User: The target is ammonia monooxygenase, or possibly one domain of it: MSGFVRLSPVLERSGDKIFFECPGCQMLHGINVESDAYPRWTWNGSVDRPTFQPSVLVRYPWRLLASGEREQVTCHSFVTDGRIQFLDDCTHALAGQTVDLPELES

The starting design is an 89-residue minibinder: QEIFSLYQLDNMRDFARANLLLFIRKNKNDPKIKLDEDEVMKDVDDIFDTLKKSKSRTADSLFAAFLPFYKKYPGLPKQPAYVRPGPYQ

Predicted structure:
Amino acid sequence: MSGFVRLSPVLERSGDKIFFECPGCQMLHGINVESDAYPRWTWNGSVDRPTFQPSVLVRYPWRLLASGEREQVTCHSFVTDGRIQFLDDCTHALAGQTVDLPELES
Amino acid sequence: QEIFSLYQLDNMRDFARANLLLFIRKNKNDPKIKLDEDEVMKDVDDIFDTLKKSKSRTADSLFAAFLPFYKKYPGLPKQPAYVRPGPYQ
């Protein structure tokens, strides 16, 4: 029951969340598609070419700068047919770009 | 300043645990990264358990609660986050 169950080259499940790798953040993003708890996304059921609705907004309350200061980081995307489209409000280098979801490492 | 709900804290805990677990497992052969998976996850859970009891659940209190974790585990990914539905286009 613990840990991840690989669903496809691009998706893993842990608990009631599905995880994909965000190439903009280089972090896994997990979304709830099954439980009635807020927040919940709809999923097209495809493990190879997932579509999730609505958009996925990830908020990091801080990124610790070399100065010791903190800044808020935002990653906002649509995941459609196995591709991730980053909106312009992302604070990372892939803002405004659309790329394939990366394959998860084995 | 944003005040986090209990479900946002649970969301952040799940995010942190998943990303730490993968980092530990990817790096289990690196001699500089000698970590007990169970100990790291207990330390993360203790942070969020403490925050749930707190009267102030803000980014400042979350950061302060993570400071001992950052000192104990300097090589780990350290950025909790929460995931929410975004505004539609």

Where do the two meet?

Model: The binder's first helix lies against target Phe4, Phe19, Met27 and Leu28, and its third helix meets target Trp62 and Arg70. A loop then leads into a binder strand that pairs with the target backbone at Ser55, Leu57 and Arg59. All structures and binding effects here are computed, and only experiments could confirm them.

User: Call the best design so far the template. What happens in a step combining N19S, R25K and K26A?

Model: It ranks lower, so the template stays. In the first helix, binder Asn19 rests against target Met27 and Leu28 and hydrogen-bonds to the Leu28 backbone, while serine hardly reaches either. Binder Ala26 gives up a salt bridge to target Glu105, although Lys25 gains one to target Glu12. The losses may outweigh that gain, but the mutations are not separated.

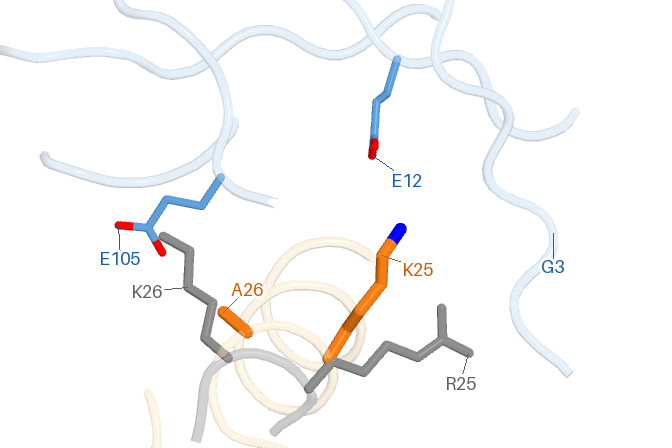
R25K and K26A near target Glu12 and Glu105, with old side chains gray, new ones orange and target residues blue. These views use one predicted model apiece and draw its polar contacts as dashes; a bond that most other predictions lack is treated as absent in the text.

User: What about F4N with D14N?

Model: The pair is expected to reduce affinity and is dropped. Binder Phe4, in a loop, lies against target Pro61, and binder Asp14, in the first helix, forms a salt bridge with target Lys17. Neither asparagine holds a steady contact, so the cost could come from lost nonpolar packing, lost charge pairing or both.

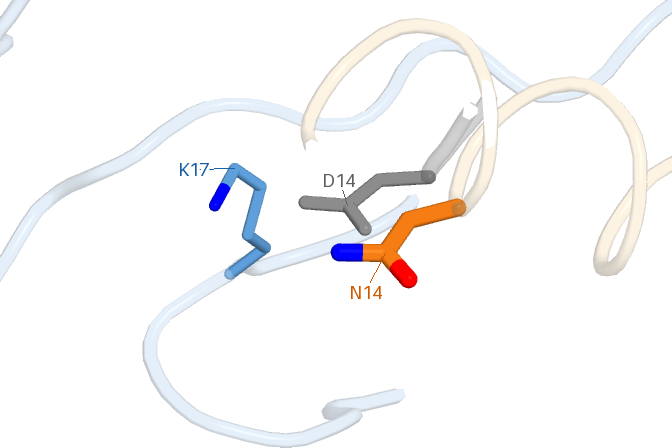
D14N beside target Lys17.

User: How does A81Y fare?

Model: It ranks far higher and becomes the template. In the loop before the binder's strand, Ala81 touches only target Tyr60. Tyrosine also reaches target Met27, His29 and Val58 and hydrogen-bonds to the backbone of Leu28 and Gly30. Binder Phe15 gives up its contacts with target Met27, His29 and Tyr60. Tyrosine probably suits this site because its ring fills space while its hydroxyl satisfies backbone polar groups.

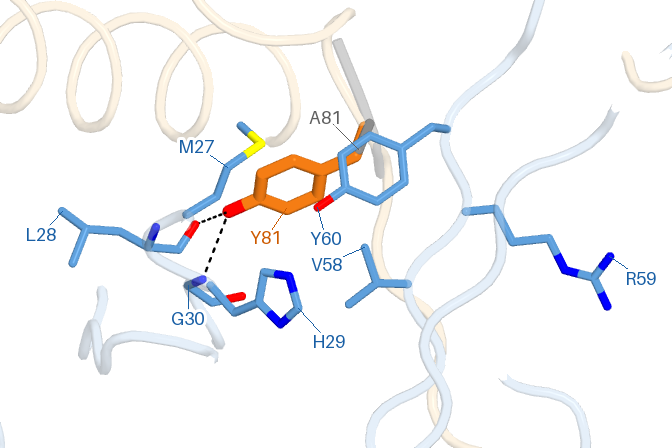
A81Y among target Met27, Leu28, His29, Gly30, Val58 and Tyr60.

User: And Y82L, next door?

Model: A large drop in affinity is predicted, so Tyr82 stays. Both residues pair the binder strand with the backbone of target Arg59, but leucine loses the ring's packing against target Arg59 and Pro61. Binder Tyr81 also loses its hydrogen bond to target Gly30. A short, branched side chain may lie poorly along the arginine and unsettle its neighbor.

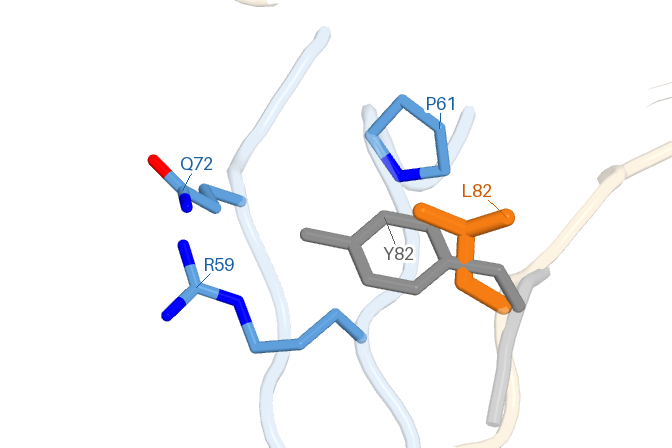
Y82L with target Arg59, Pro61 and Gln72.

User: What do Y7R and L22Y do together?

Model: They are expected to enhance affinity, and both first-helix mutations join the template. Binder Tyr22 keeps leucine's contact with target Leu28, extends to Leu104 and Glu105, and hydrogen-bonds to target Glu21 and the Glu105 backbone. Binder Arg25 now engages target Glu105 and Ser106. Binder Arg7 holds target Tyr38 but lets go of Pro39. The wider coverage of the target's C-terminal end suggests Tyr22 contributes, though this step does not isolate it.

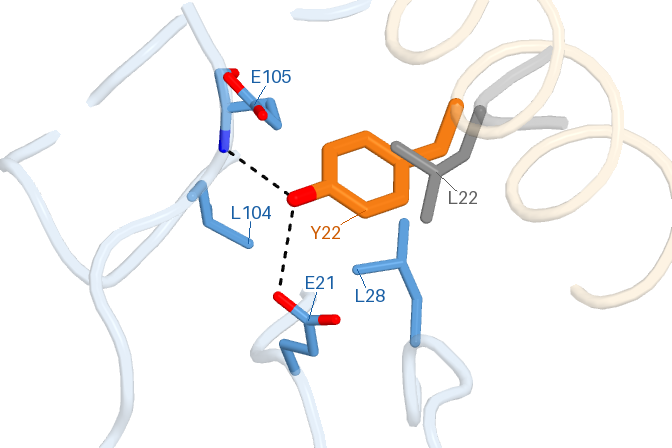
L22Y with target Glu21, Leu28, Leu104 and Glu105.

User: What comes of K28Q plus Y88Q?

Model: The ranking is about the same, and neither loop mutation is kept. Binder Lys28 hydrogen-bonds to the backbone of target Ser106, which glutamine only grazes. Binder residue 88 merely brushes the surface around target Pro54 in either form. Both positions appear peripheral.

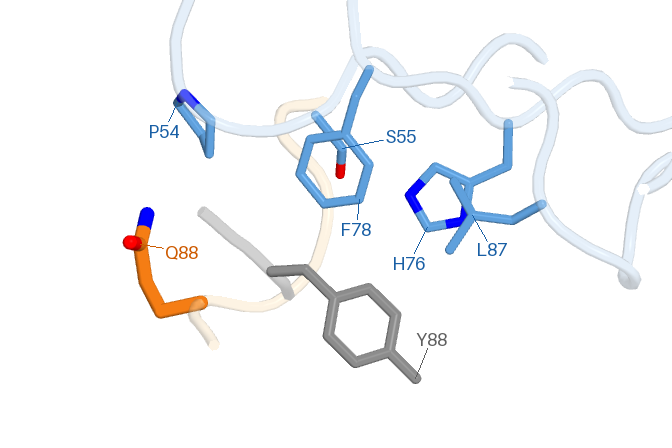
Y88Q near target Pro54, Ser55 and Phe78.

User: Suppose the step is A18F with Y81L.

Model: That design ranks far lower and is set aside. Binder Phe18 meets the same target residues as alanine, Phe4 and Phe19. Binder Leu81 touches target Tyr60 and Pro61 and pairs with the Arg59 backbone, but loses tyrosine's packing on Met27, His29 and Val58 and its hydrogen bonds to Leu28 and Gly30. Vacating that site is a likely cost, though the added bulk at position 18 could also matter.

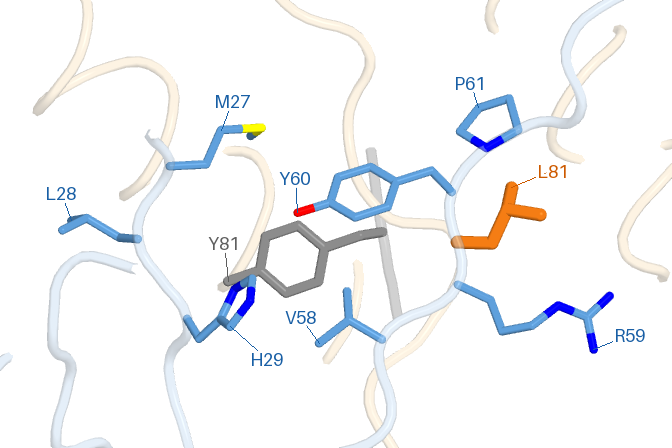
Y81L with target Met27, His29, Val58, Tyr60 and Pro61.

User: How about R7Y, L21I and K78R?

Model: Predicted affinity is essentially unchanged, so the template stands. Binder residue 7 contacts target Tyr38 either way, and binder Ile21 keeps target Phe4 while losing Ser2. In the binder loop, Lys78 only skims target Trp62, and arginine finds no lasting partner. These mutations seem to preserve most of the useful packing.

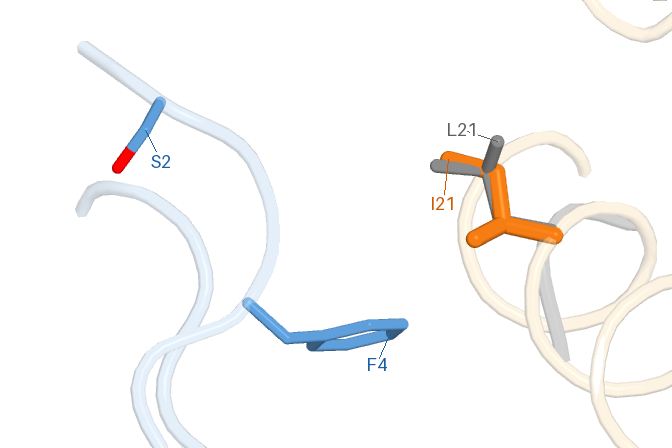
L21I beside target Ser2 and Phe4.

User: And D14G, N19H and Q79A?

Model: This combination is expected to reduce affinity sharply and is discarded. Binder Gly14 loses the salt bridge to target Lys17, and glycine also tends to destabilize helices. Binder His19 still touches target Met27 but loses the packing and backbone hydrogen bond at Leu28. In the loop, binder Ala79 largely gives up glutamine's contacts with target Tyr60 and Trp62. Any of these losses could contribute.

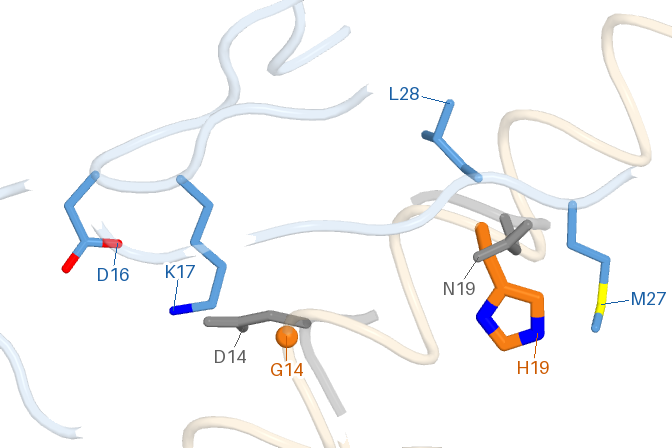
N19H and D14G with target Asp16, Lys17, Met27 and Leu28.

User: What does the reversal Y81A do?

Model: It ranks lower, so Tyr81 remains. Alanine retains only target Tyr60. Binder Phe15 returns to target Met27, His29 and Tyr60, but leaves Lys17 and Phe19. Having tyrosine in the loop apparently frees the helix's phenylalanine to cover a second patch.

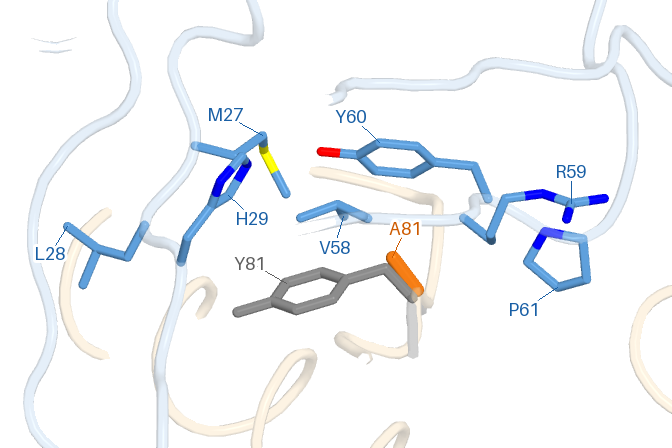
Y81A with target Met27, His29, Val58 and Tyr60.

User: Where does a step with E37K, K78Y and P85A land?

Model: It ranks higher, and all three mutations enter the template. Binder Tyr78 settles against target Met27, whereas lysine only skims Trp62. On the binder strand, Ala85 keeps target Trp41 and Pro54 but loses Pro39. In the second helix, binder Glu37 scarcely reaches target Ser2, and lysine has no stable contact. The ring against methionine is a plausible source of the gain, though the three effects are mixed.

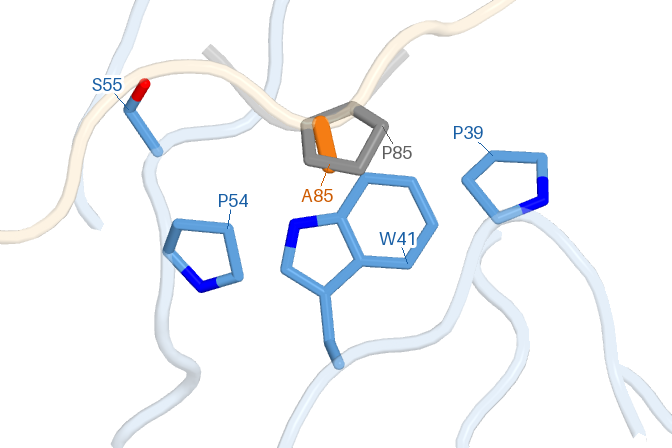
P85A near target Pro39, Trp41 and Pro54.

User: What if Y78K is made alone?

Model: Affinity is expected to fall, and the template keeps Tyr78. Lysine loses target Met27 and only brushes Leu64. This supports a role for the aromatic ring. However, the binder also shifts on the target and its Leu62 leaves target Trp62, so the effect may extend beyond one contact.

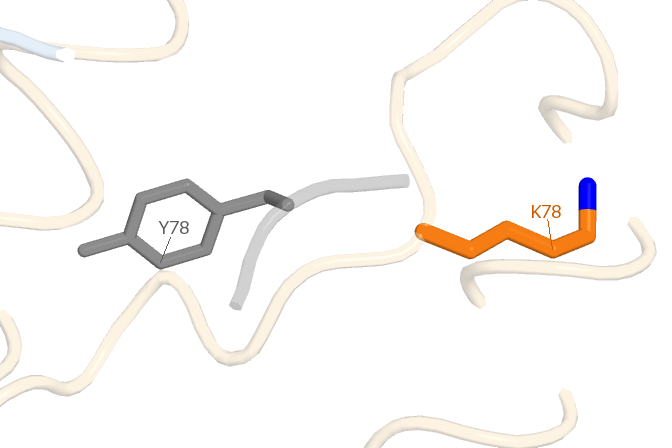
Y78K, with the old binder laid onto the new pose and no target residue close enough to draw.

User: How does Y82K compare?

Model: It ranks about level and is not adopted. Binder Lys82 keeps both the backbone pairing and the packing with target Arg59, while losing Pro61. Since leucine loses the Arg59 packing too, the position may need a side chain able to lie along that arginine, as either a ring or lysine's long chain can.

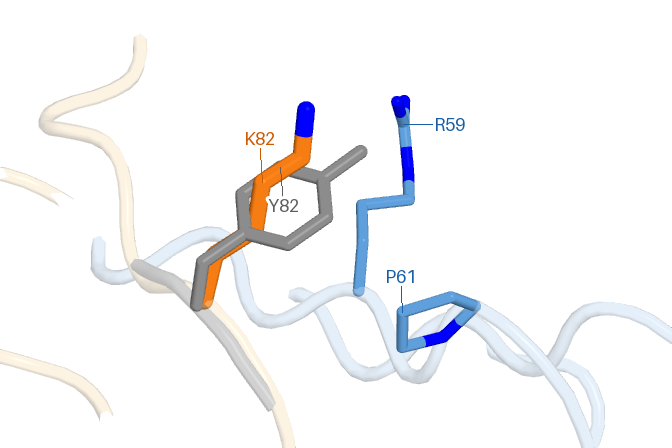
Y82K beside target Arg59 and Pro61.

User: And Y81A on the present template?

Model: Again it is expected to reduce affinity, so tyrosine stays. Alanine touches only target Tyr60 and lacks the hydrogen bonds to the Leu28 and Gly30 backbone. Binder Phe15 picks up target His29, while it and binder Asn11 lose target Lys17. Having Tyr78 nearby does not appear to replace Tyr81.

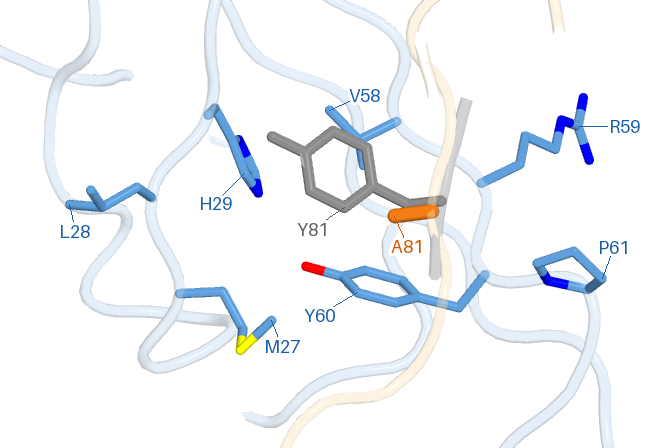
Y81A among target Met27, Leu28, His29, Val58 and Tyr60.

User: What is the effect of R84K?

Model: The ranking holds steady, and the template is unchanged. At this binder strand position, lysine and arginine both lie against target Leu57 and pair with its backbone. Neither interaction seems to need arginine's guanidinium group.

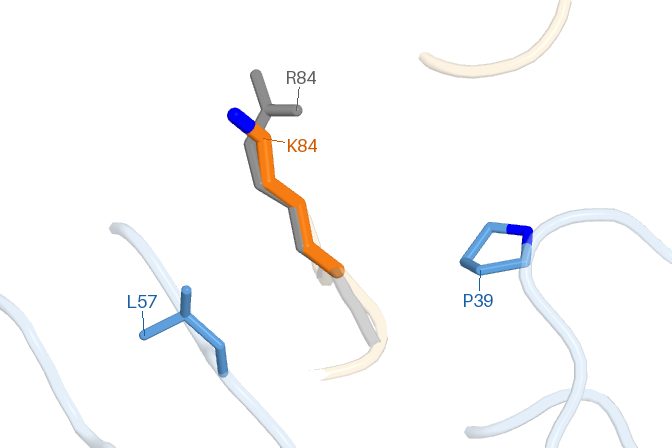
R84K with target Pro39 and Leu57.

User: What about L62Y?

Model: It ranks lower and is not carried forward. Binder Leu62, in the third helix, sits against target Trp62, while tyrosine finds no steady contact. Binder Phe63 and Tyr70 also lose that tryptophan, and binder Tyr78 leaves target Met27. The larger side chain may disrupt the nonpolar cluster, at a cost that new hydrogen bonds from the first helix do not repay.

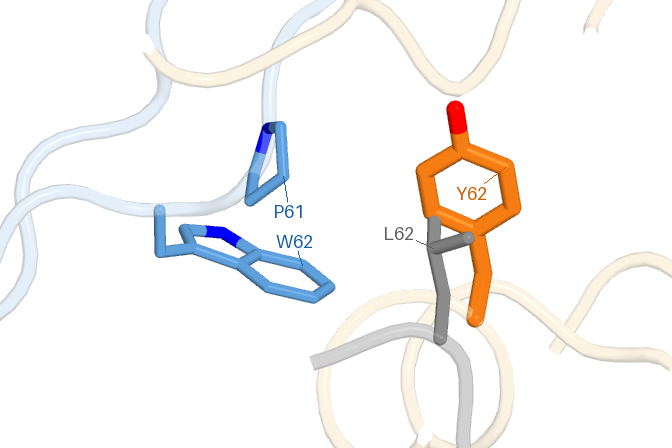
L62Y near target Pro61 and Trp62.

User: How does the charge reversal R84D fare?

Model: Little change in affinity is predicted, and Arg84 stays. Aspartate maintains the same backbone pairing and packing with target Leu57. Together with the lysine result, this suggests that the position works mainly through its backbone, with little preference for charge.

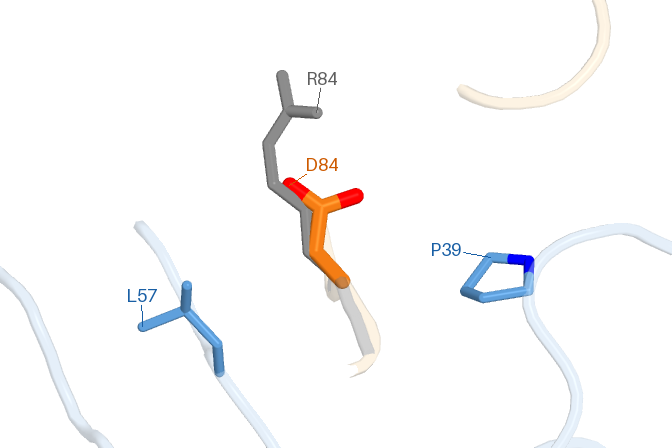
R84D with target Pro39 and Leu57.

User: What happens with Q79K, V83Q and R84K?

Model: They rank lower, leaving the template as it is. Binder Lys79 keeps target Tyr60 but loses glutamine's hydrogen bond to Trp62. Binder Gln83 keeps target Val58, loses Trp41 and hydrogen-bonds to the Gly30 backbone, while binder Tyr81 loses its own bond there. R84K preserves its contacts and is neutral alone, so the other two mutations are likelier causes, perhaps partly through competition for target Gly30.

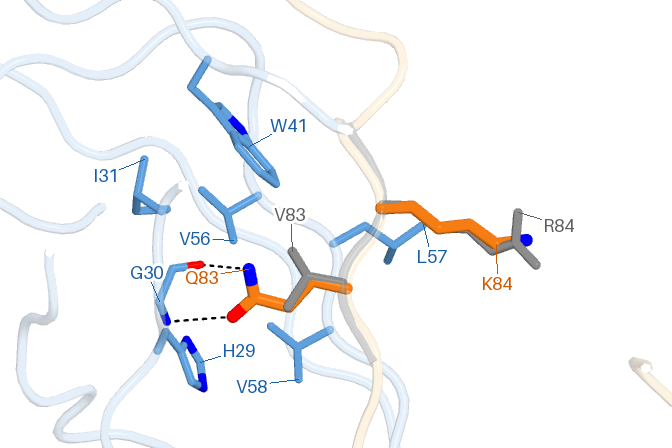
V83Q and R84K with target Gly30, Trp41, Leu57 and Val58.

User: And K28N?

Model: It ranks about the same and is not kept. In this template, binder Lys28 only grazes target Ser106, and asparagine makes no persistent contact, so there seems little to lose. Binder Tyr22 regains its hydrogen bond to target Glu21 without an evident benefit.

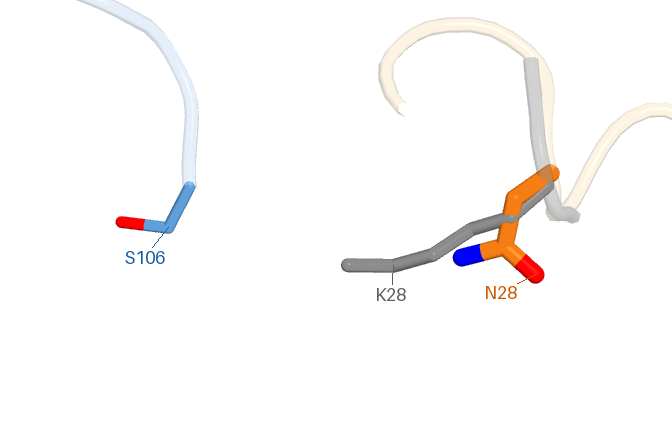
K28N near target Ser106.

User: Which design is best overall?

Model: The template carrying Y7R, L22Y, E37K, K78Y, A81Y and P85A. It ranks far higher than the start, and its interface is predicted with confidence.

Its sequence is: QEIFSLRQLDNMRDFARANLLYFIRKNKNDPKIKLDKDEVMKDVDDIFDTLKKSKSRTADSLFAAFLPFYKKYPGLPYQPYYVRAGPYQ

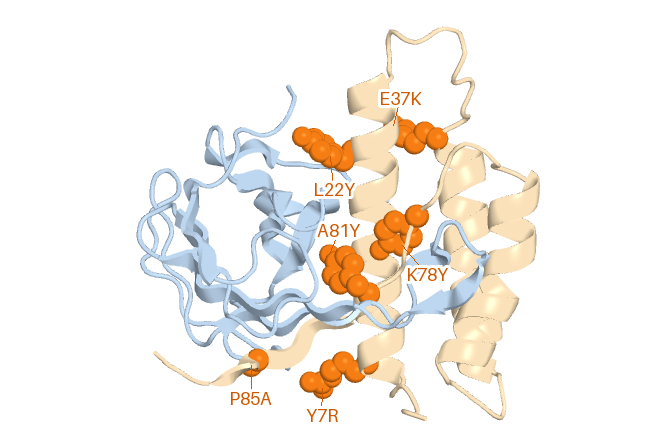
The final complex, with the target pale blue, the binder pale orange and side chains that differ from the start as orange spheres.

User: What does this target want from a binder?

Model: Most clearly, the predictions favor tyrosine at binder position 81, packing among target Met27, His29, Val58 and Tyr60 while hydrogen-bonding to the nearby backbone. They also favor an aromatic ring at binder position 78 against target Met27, and a leucine at 62 that joins binder Phe63 and Tyr70 around target Trp62.

Along the binder strand, they favor intact backbone pairing, a side chain at 82 that lies along target Arg59, and probably a nonpolar one at 83 for target Trp41. In the first helix, the favored binder has Asp14 for target Lys17, Asn19 for the target Leu28 backbone and Tyr22 for target Leu104 and Glu105, although that evidence comes from combined mutations.

Binder positions 28 and 84 tolerate the changes tried, and 88 appears to as well. The predictions argue against alanine and probably leucine at 81, leucine at 82, lysine at 78, tyrosine at 62, and stripping the first helix of its polar contacts.